The starting design is a nanobody that rests its CDR3 against a helical stretch of the target, a type II toxin-antitoxin HicB family antitoxin from Chloroflexota, while CDR1 and CDR2 meet nearby strands and a loop. All structures and outcomes here are computed predictions, and none comes from an assay.

Target (possibly one domain of the protein): MTRYRLPIEIQFLEEGYYLATSPALPGFLVQAETVEEVLRLAPGVAQRLIEAMREKGVPLPQALQSIEPPFHAELLVPV

Starting nanobody: DVQLVESGGGSVQAGGSLRLSCAASGKTFIINQMGWFRQAPGKEREGVAAGSTRDGRTYYADSVKGRFTVSLDNAENTVYLQMNSLKPEDTALYYCAAAVVATSLYDLGSLYDYWGQGTQVTVSS

The two are predicted to dock like this:
């Protein structure tokens, strides 16, 4: 299984929703009522987009780098 | 979730026009692209046209460019397909689809999360 590093930016929109985008994957968009739901949906949306690009023979963006252990991650921790 | 309801299908003579509508309801704020697919008897379903709800970019299959126009009404959560200069080859069941992503890969059905029931378009000679 190949894993990719997907940096995302999550913004709060005036309409009251959160929007995730990624500089590494154009076309990646996730919008939801909460940050938690955005984070829950994001992996599946990214996976489907990457698979579709491969199916069409579209090269993955160079900024989308595959990674190997050790992995580094950051969490949003509400308190 | 999101529900999609198509309307506007029917029968028309070649050279005629039809306008399809697809109204979305439910959690429509998660939709970033709406598209149209069609399936003729004995053929695989194919992408026809799509529009991004975020930037308004539109995409068309080569077979319909110049004849079909997709448009979006974000206030009513509705996508339209204006079909002009219709040909018998356009006869198919037309589906509306909605995706949580927006992408130029408009014609890959696997990118669409929600589907309508379809509306029949029949073009006679």
């Amino acid at each position: 299984m190949t894993r990719y590093r997907l940096p995302i930016e999550i913004q709060f929109l005036e309409e009251g929703y959160y929007l995730a985008t990624s500089p590494a994957l154009p076309g990646f968009l996730v919008q939801a009522e909460t940050v938690e739901e955005v984070l829950r949906l994001a992996p599946g949306v990214a996976q489907r987009l990457i698979e579709a690009m491969r199916e069409k023979g579209v090269p993955l963006p160079q900024a989308l780098q595959s990674i190997e252990p050790p992995f580094h991650a950051e969490l949003l921790v509400p308190v | 979730d999101v529900q999609l309801v198509e309307s506007g299908g029917g029968s028309v003579q070649a050279g005629g026009s039809l306008r399809l509508s697809c109204a979305a309801s439910g959690k429509t704020f998660i939709i970033n692209q709406m598209g149209w697919f069609r399936q003729a008897p004995g053929k695989e379903r194919e992408g026809v046209a799509a529009g991004s709800t975020r930037d308004g970019r539109t995409y068309y299959a080569d077979s319909v460019k110049g004849r079909f126009t997709v448009s979006l009404d974000n206030a009513e959560n509705t996508v339209y397909l204006q079909m002009n200069s219709l040909k018998p080859e356009d006869t198919a069941l037309y589906y509306c689809a909605a995706a949580v992503v927006a992408t130029s890969l408009y014609d890959l059905g696997s990118l669409y999360d929600y589907w309508g029931q379809g509306t029949q378009v029949t073009v006679s000679s």

Numbering is sequential along each chain, with no antibody scheme. In CDR1, Phe29 lies against the target's Tyr17, Ala32 and Glu33 and makes a backbone hydrogen bond to its Gln31. The binder's Asn32 and Arg54 both touch target Leu29. In CDR3, Val101, Thr103, Leu105, Leu108 and Leu111 cover the helical surface between target Val45 and Lys56, while Asp107 and Asp113 form salt bridges with target Lys56 and Arg48, respectively. Every edit below is to the binder and is judged against the best design so far.

The first candidate, Arg54→Gln in CDR2, is predicted to bind worse. Arginine leans on target Leu29, and with glutamine the model finds no reliable pose. The shorter polar side chain may cover that leucine less well, so the starting design stays.

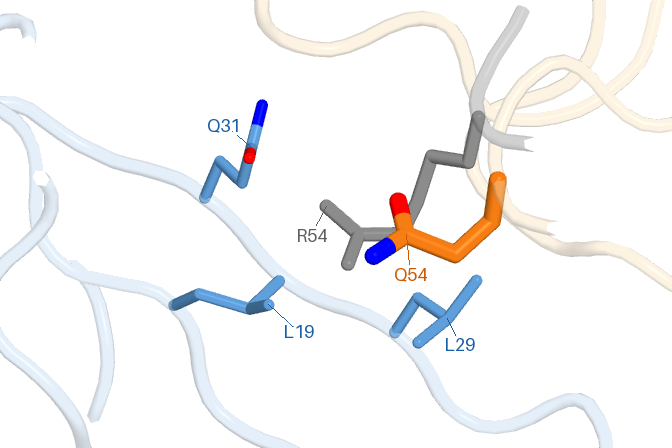
Arg54→Gln near target Leu19, Leu29 and Gln31, with the old side chain gray, the new one orange and the target's residues blue, as in all the close-ups. Each close-up shows one of several predicted models, with close polar atoms joined by dashes; the text follows the consensus of the predictions, so the two can differ.

Phe29→Ile + Thr103→Ser underperforms in silico and is dropped. The edits remove the ring lying on target Tyr17, Ala32 and Glu33 and trim the CDR3 residue that touches target Leu49. Either could cost nonpolar contact, but the resulting pose is too uncertain to say which matters.

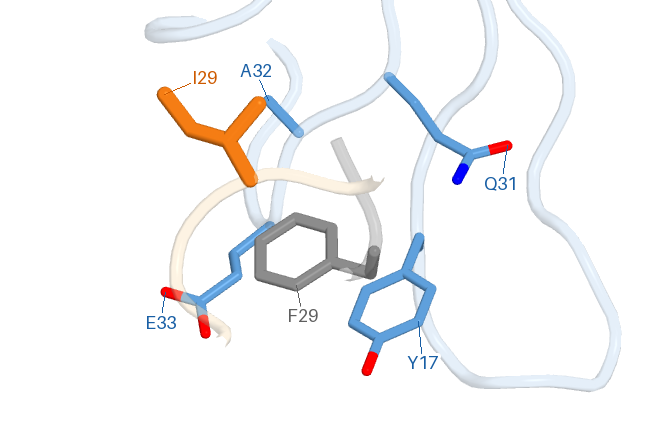
Phe29→Ile, laid onto the earlier design's pose, with target Tyr17, Gln31, Ala32 and Glu33.

Phe29→Leu + Asp113→Tyr is expected to hurt and is not kept. Leucine lacks the flat aromatic face, and tyrosine cannot reproduce the salt bridge to target Arg48. With no dependable placement of this variant, the two effects cannot be separated.

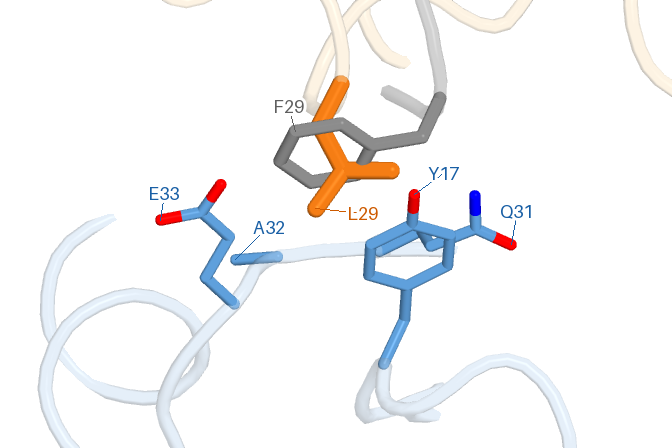
Phe29→Leu beside target Tyr17, Gln31, Ala32 and Glu33.

Val100→Leu in CDR3 is predicted to improve binding. Valine only grazes target Leu29, Val45 and Arg48, whereas the longer leucine settles against Val45, which suggests there was room to fill. Although binder Arg54 loses its contact with target Leu29, this becomes the best design so far.

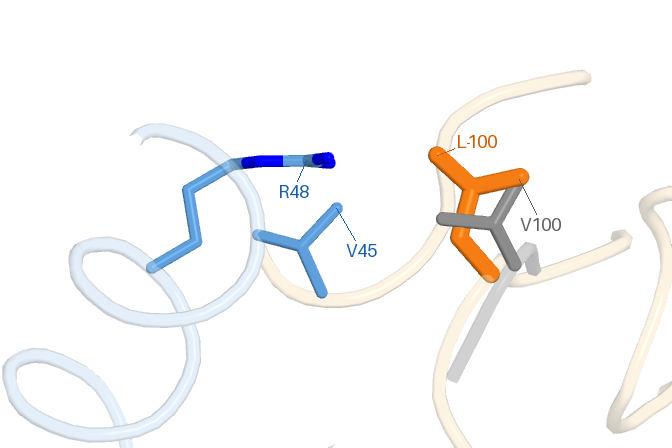
Val100→Leu with target Val45 and Arg48.

With Phe29→Leu + Val101→Phe, the model finds binding much less likely, and no convincing pose emerges. The CDR1 ring is gone, and a bulky one replaces a valine that only brushed target Gly27, Leu29 and Val45. Lost packing, crowding or both could be responsible, and neither edit is retained.

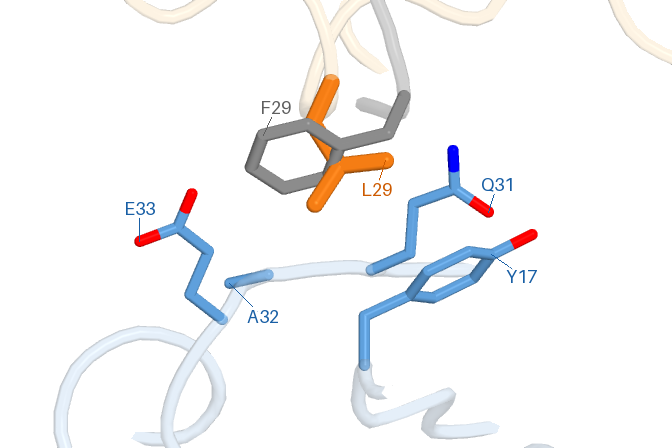
Phe29→Leu among target Tyr17, Gln31, Ala32 and Glu33.

Leu100→Arg + Ser110→Lys is predicted to bind far better. Arg100 trades leucine's contact with target Val45 for a hydrogen bond to the backbone of target Gln31. Ser110 hardly reached the helix, but lysine lies along target Glu51 and Ala52 and forms a salt bridge with Glu55. Both long side chains thus find polar partners, which plausibly explains the gain.

Elsewhere, binder Lys27 pairs with target Glu33 as binder Phe29 slips off it, and Arg54 moves from target Leu19 and Gln31 back to Leu29. Both edits are carried forward.

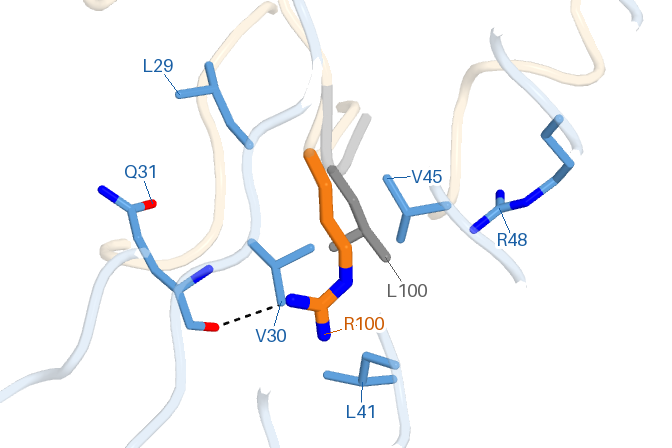
Leu100→Arg with target Leu29, Val30, Gln31, Leu41, Val45 and Arg48.

Arg54→Tyr + Leu108→Thr outperforms in silico and becomes the best design so far. Tyrosine keeps the contact with target Leu29, and its ring may suit that nonpolar neighbor better. Threonine only skims target Ala52 and Lys56, where leucine had packed.

Binder Phe29 regains target Glu33, and Lys110 adds a salt bridge to target Glu51 while leaving Ala52. Thr103 loses target Leu49. With so much shifting, neither edit can take the credit alone.

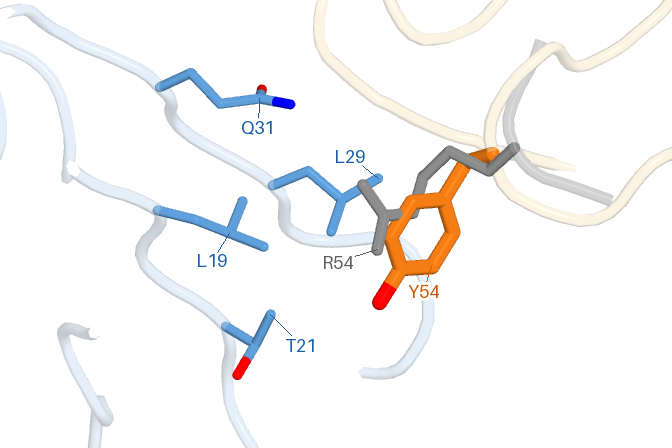
Arg54→Tyr with target Leu19, Thr21, Leu29 and Gln31.

Leu105→Arg + Leu111→Val is predicted to impair binding severely and is discarded. Leu105 had covered target Ala52, Met53 and Lys56, and Leu111 had covered Arg48, Leu49 and Ala52. The model cannot place the variant with confidence. Probably a positive charge near Lys56, a shorter side chain at 111, or both spoil this largely nonpolar patch.

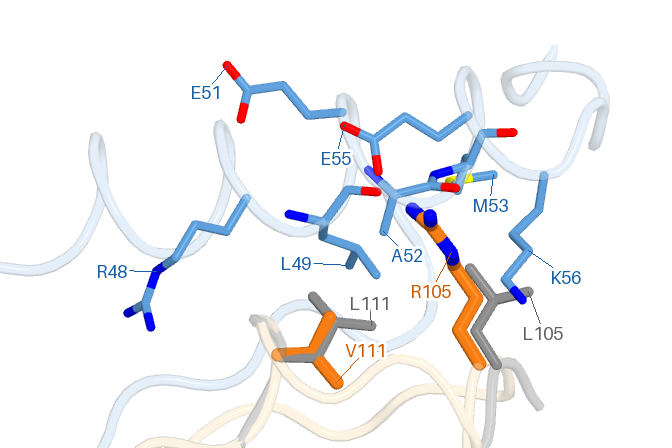
Leu105→Arg + Leu111→Val, laid onto the earlier design's pose, with target Arg48, Leu49, Glu51, Ala52, Met53, Glu55 and Lys56.

Ile30→Ser in CDR1 leaves predicted binding about the same. Both side chains make only glancing contact with target Gln31, so the interface seems to ask little of this position. Isoleucine stays.

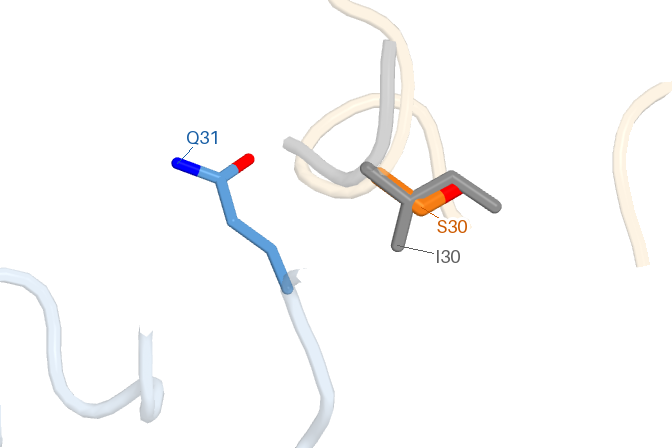
Ile30→Ser next to target Gln31.

Leu105→Ile + Asp113→Ala is less likely to bind, by the model. Isoleucine still touches target Ala52 and Met53 but exchanges Lys56 for Val58, and alanine gives up the salt bridge to target Arg48. Binder Phe29 also loses target Glu33.

Binder Val101, Thr103 and Thr108 pick up target Gly27, Leu49 and Ala52, respectively, apparently without making up the difference. The missing charge pair is a plausible cause, though it is not tested alone. Both edits are set aside.

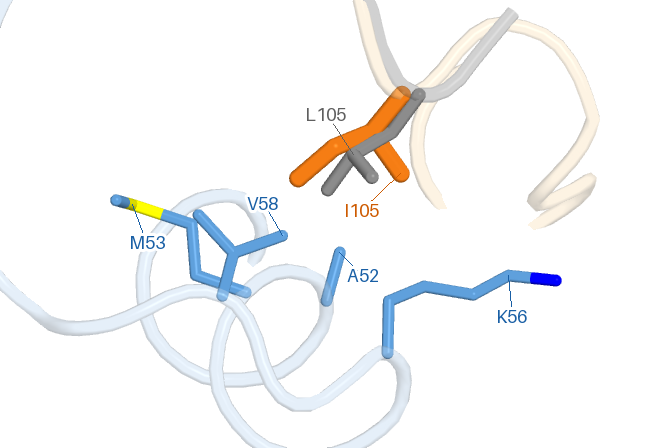
Leu105→Ile with target Ala52, Met53, Lys56 and Val58.

Phe29→Val is expected to hurt badly. Phenylalanine spans target Tyr17, Gln31, Ala32 and Glu33, while valine packs only against Tyr17. A backbone hydrogen bond to Gln31 and a new contact between Thr108 and target Ala52 do not compensate. This single edit suggests that the broad ring itself matters, and phenylalanine stays.

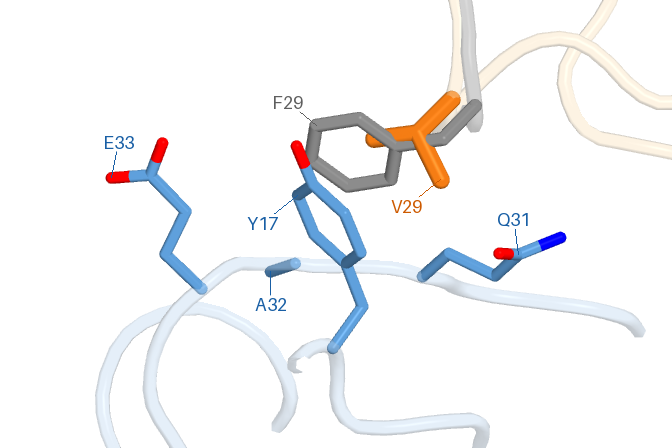
Phe29→Val with target Tyr17, Gln31, Ala32 and Glu33.

Tyr106→Phe in CDR3 makes no real difference in silico. Neither ring has a lasting contact with the target, so removing the hydroxyl presumably costs nothing at the interface. The edit is not adopted.

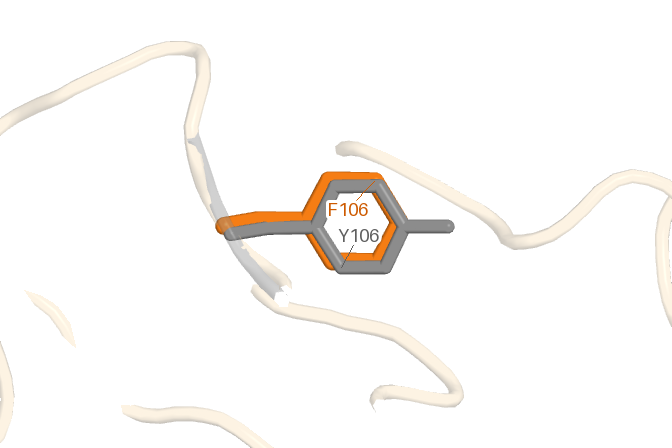
Tyr106→Phe, with no target residue close enough to be drawn.

Ala102→Thr + Tyr106→Phe is predicted to bind about as well as the best design so far, which stands. Position 102 in CDR3 makes a backbone-to-backbone hydrogen bond with target Gly27, and threonine preserves it. Its added contact with target Leu29 brings no evident benefit, and Phe106 again stays clear of the target.

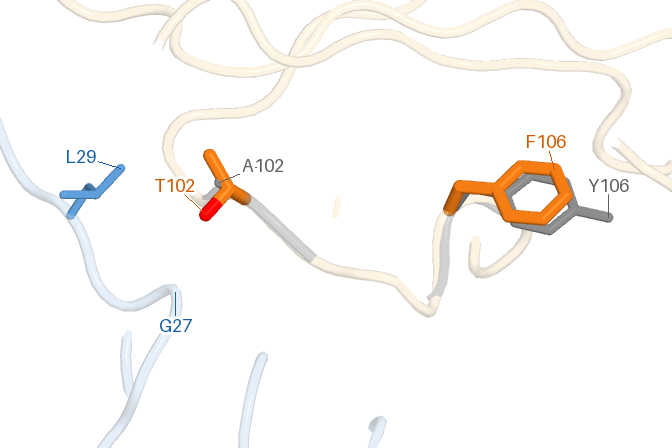
Ala102→Thr + Tyr106→Phe, with target Gly27 and Leu29.

Lys27→Phe + Ile30→Val, both in CDR1, underperforms by a wide margin in silico and yields no trustworthy pose. The original residues only lightly touch target Glu33 and Gln31, so their contacts do not explain a loss this large. Since position 30 tolerated serine, suspicion falls on replacing a positive charge with a ring near Glu33. Neither edit goes forward.

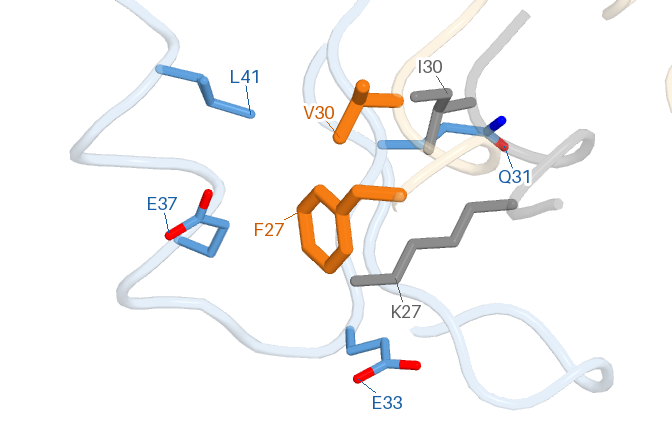
Lys27→Phe + Ile30→Val with target Gln31, Glu33, Glu37 and Leu41.

Phe29→Ser + Asp107→Leu is predicted to bind far worse and is rejected. Serine is too small to cover the surface around target Tyr17, and leucine cannot form the salt bridge to target Lys56. No credible pose results. Losing the ring might be enough, as it was with valine, so the cost of losing Asp107 remains unknown.

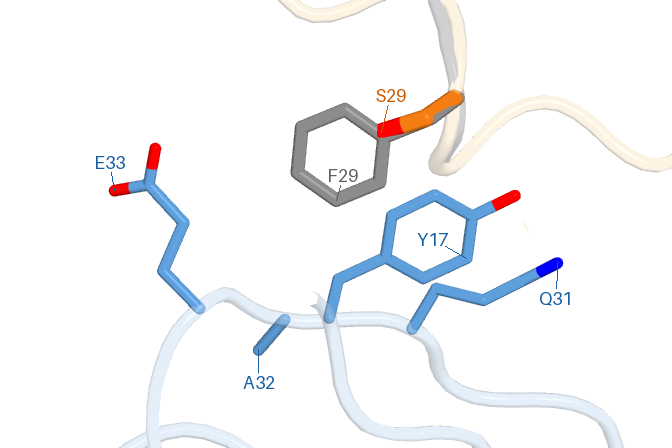
Phe29→Ser, laid onto the earlier design's pose, with target Tyr17, Gln31, Ala32 and Glu33.

For Tyr54→Phe + Ala102→Val, the model expects little change. Phe54 rests on target Leu29 as tyrosine did, suggesting the hydroxyl is dispensable. Val102 keeps the backbone bond to target Gly27 and also reaches Leu29, while binder Phe29 loses target Glu33. The best design so far is unchanged.

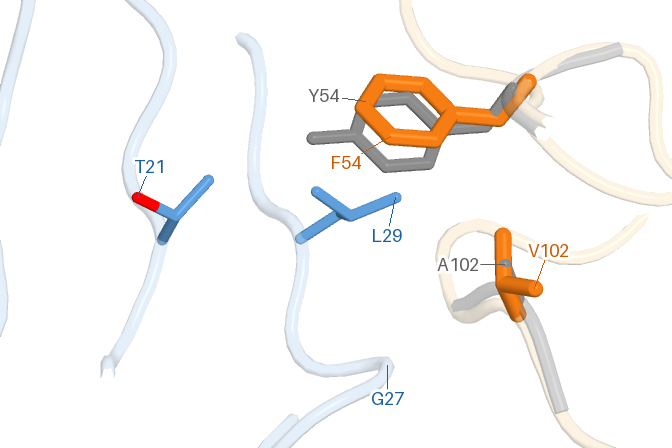
Tyr54→Phe + Ala102→Val with target Thr21, Gly27 and Leu29.

Ala102→Ser + Lys110→Ser is predicted to be roughly neutral and is not taken up. Ser102 retains the backbone bond to target Gly27. Ser110 forfeits the salt bridges to target Glu51 and Glu55, making only faint contact with Arg48 and Glu55. Those bridges may be worth little, as is common when ion pairs are exposed to water, which hints that Arg100 supplied more of the earlier joint gain.

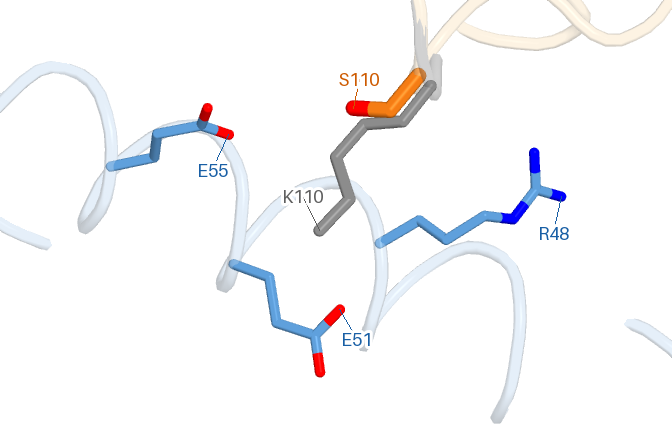
Lys110→Ser with target Arg48, Glu51 and Glu55.

Arg100→Phe is predicted to impair binding, so arginine stays. The ring packs against target Val45, as leucine did, but cannot hydrogen-bond to the backbone of target Gln31. A new backbone hydrogen bond between Lys110 and target Arg48 does not offset this. Nonpolar contact seems useful here, and the polar link more so.

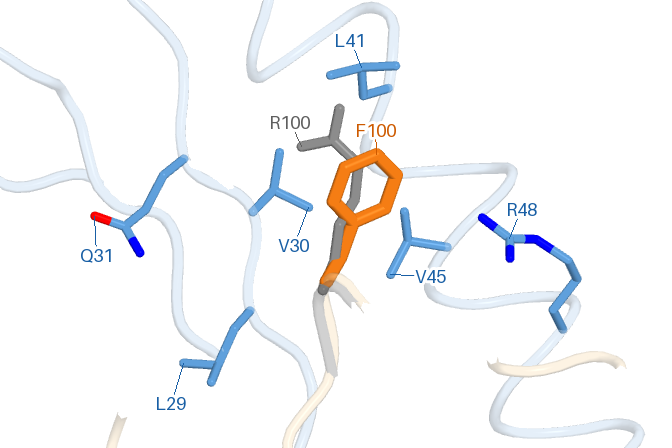
Arg100→Phe with target Leu29, Val30, Gln31, Leu41, Val45 and Arg48.

The best design overall carries Arg54→Tyr + Val100→Arg + Leu108→Thr + Ser110→Lys. It is predicted to bind far better than the start, and its interface is modelled with confidence.

Final nanobody: DVQLVESGGGSVQAGGSLRLSCAASGKTFIINQMGWFRQAPGKEREGVAAGSTYDGRTYYADSVKGRFTVSLDNAENTVYLQMNSLKPEDTALYYCAAARVATSLYDTGKLYDYWGQGTQVTVSS

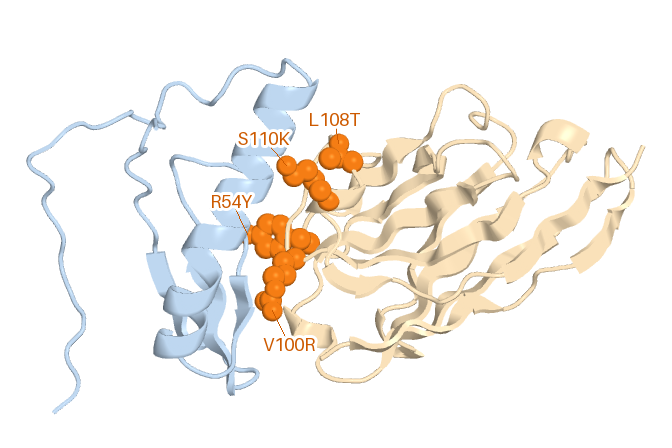
The whole final complex, with the target pale blue, the binder pale orange and the side chains that differ from the start as orange spheres.

Along the target's strands and loop, the predictions favor a broad aromatic ring at binder position 29 to cover Tyr17 and Gln31 through Glu33, and an arginine at 100 to reach the Gln31 backbone. Target Leu29 appears to suit either tyrosine or phenylalanine at 54, with binder Asn32 alongside also hydrogen-bonding to Gln31. Position 102 holds target Gly27 through its backbone and accepts several small side chains.

On the helix, the predictions favor leucines at binder positions 105 and 111 over the surface around target Ala52, flanked by aspartates at 107 and 113 facing Lys56 and Arg48, though these four were only tested in paired edits. Lys110 looks optional, and positions 30 and 106 tolerate the changes tried. Above all, the predictions argue against shrinking binder Phe29. They also caution against glutamine at 54, a nonpolar replacement for Arg100 and, less certainly, a ring at 27 or disturbing the leucines and aspartates that meet the helix.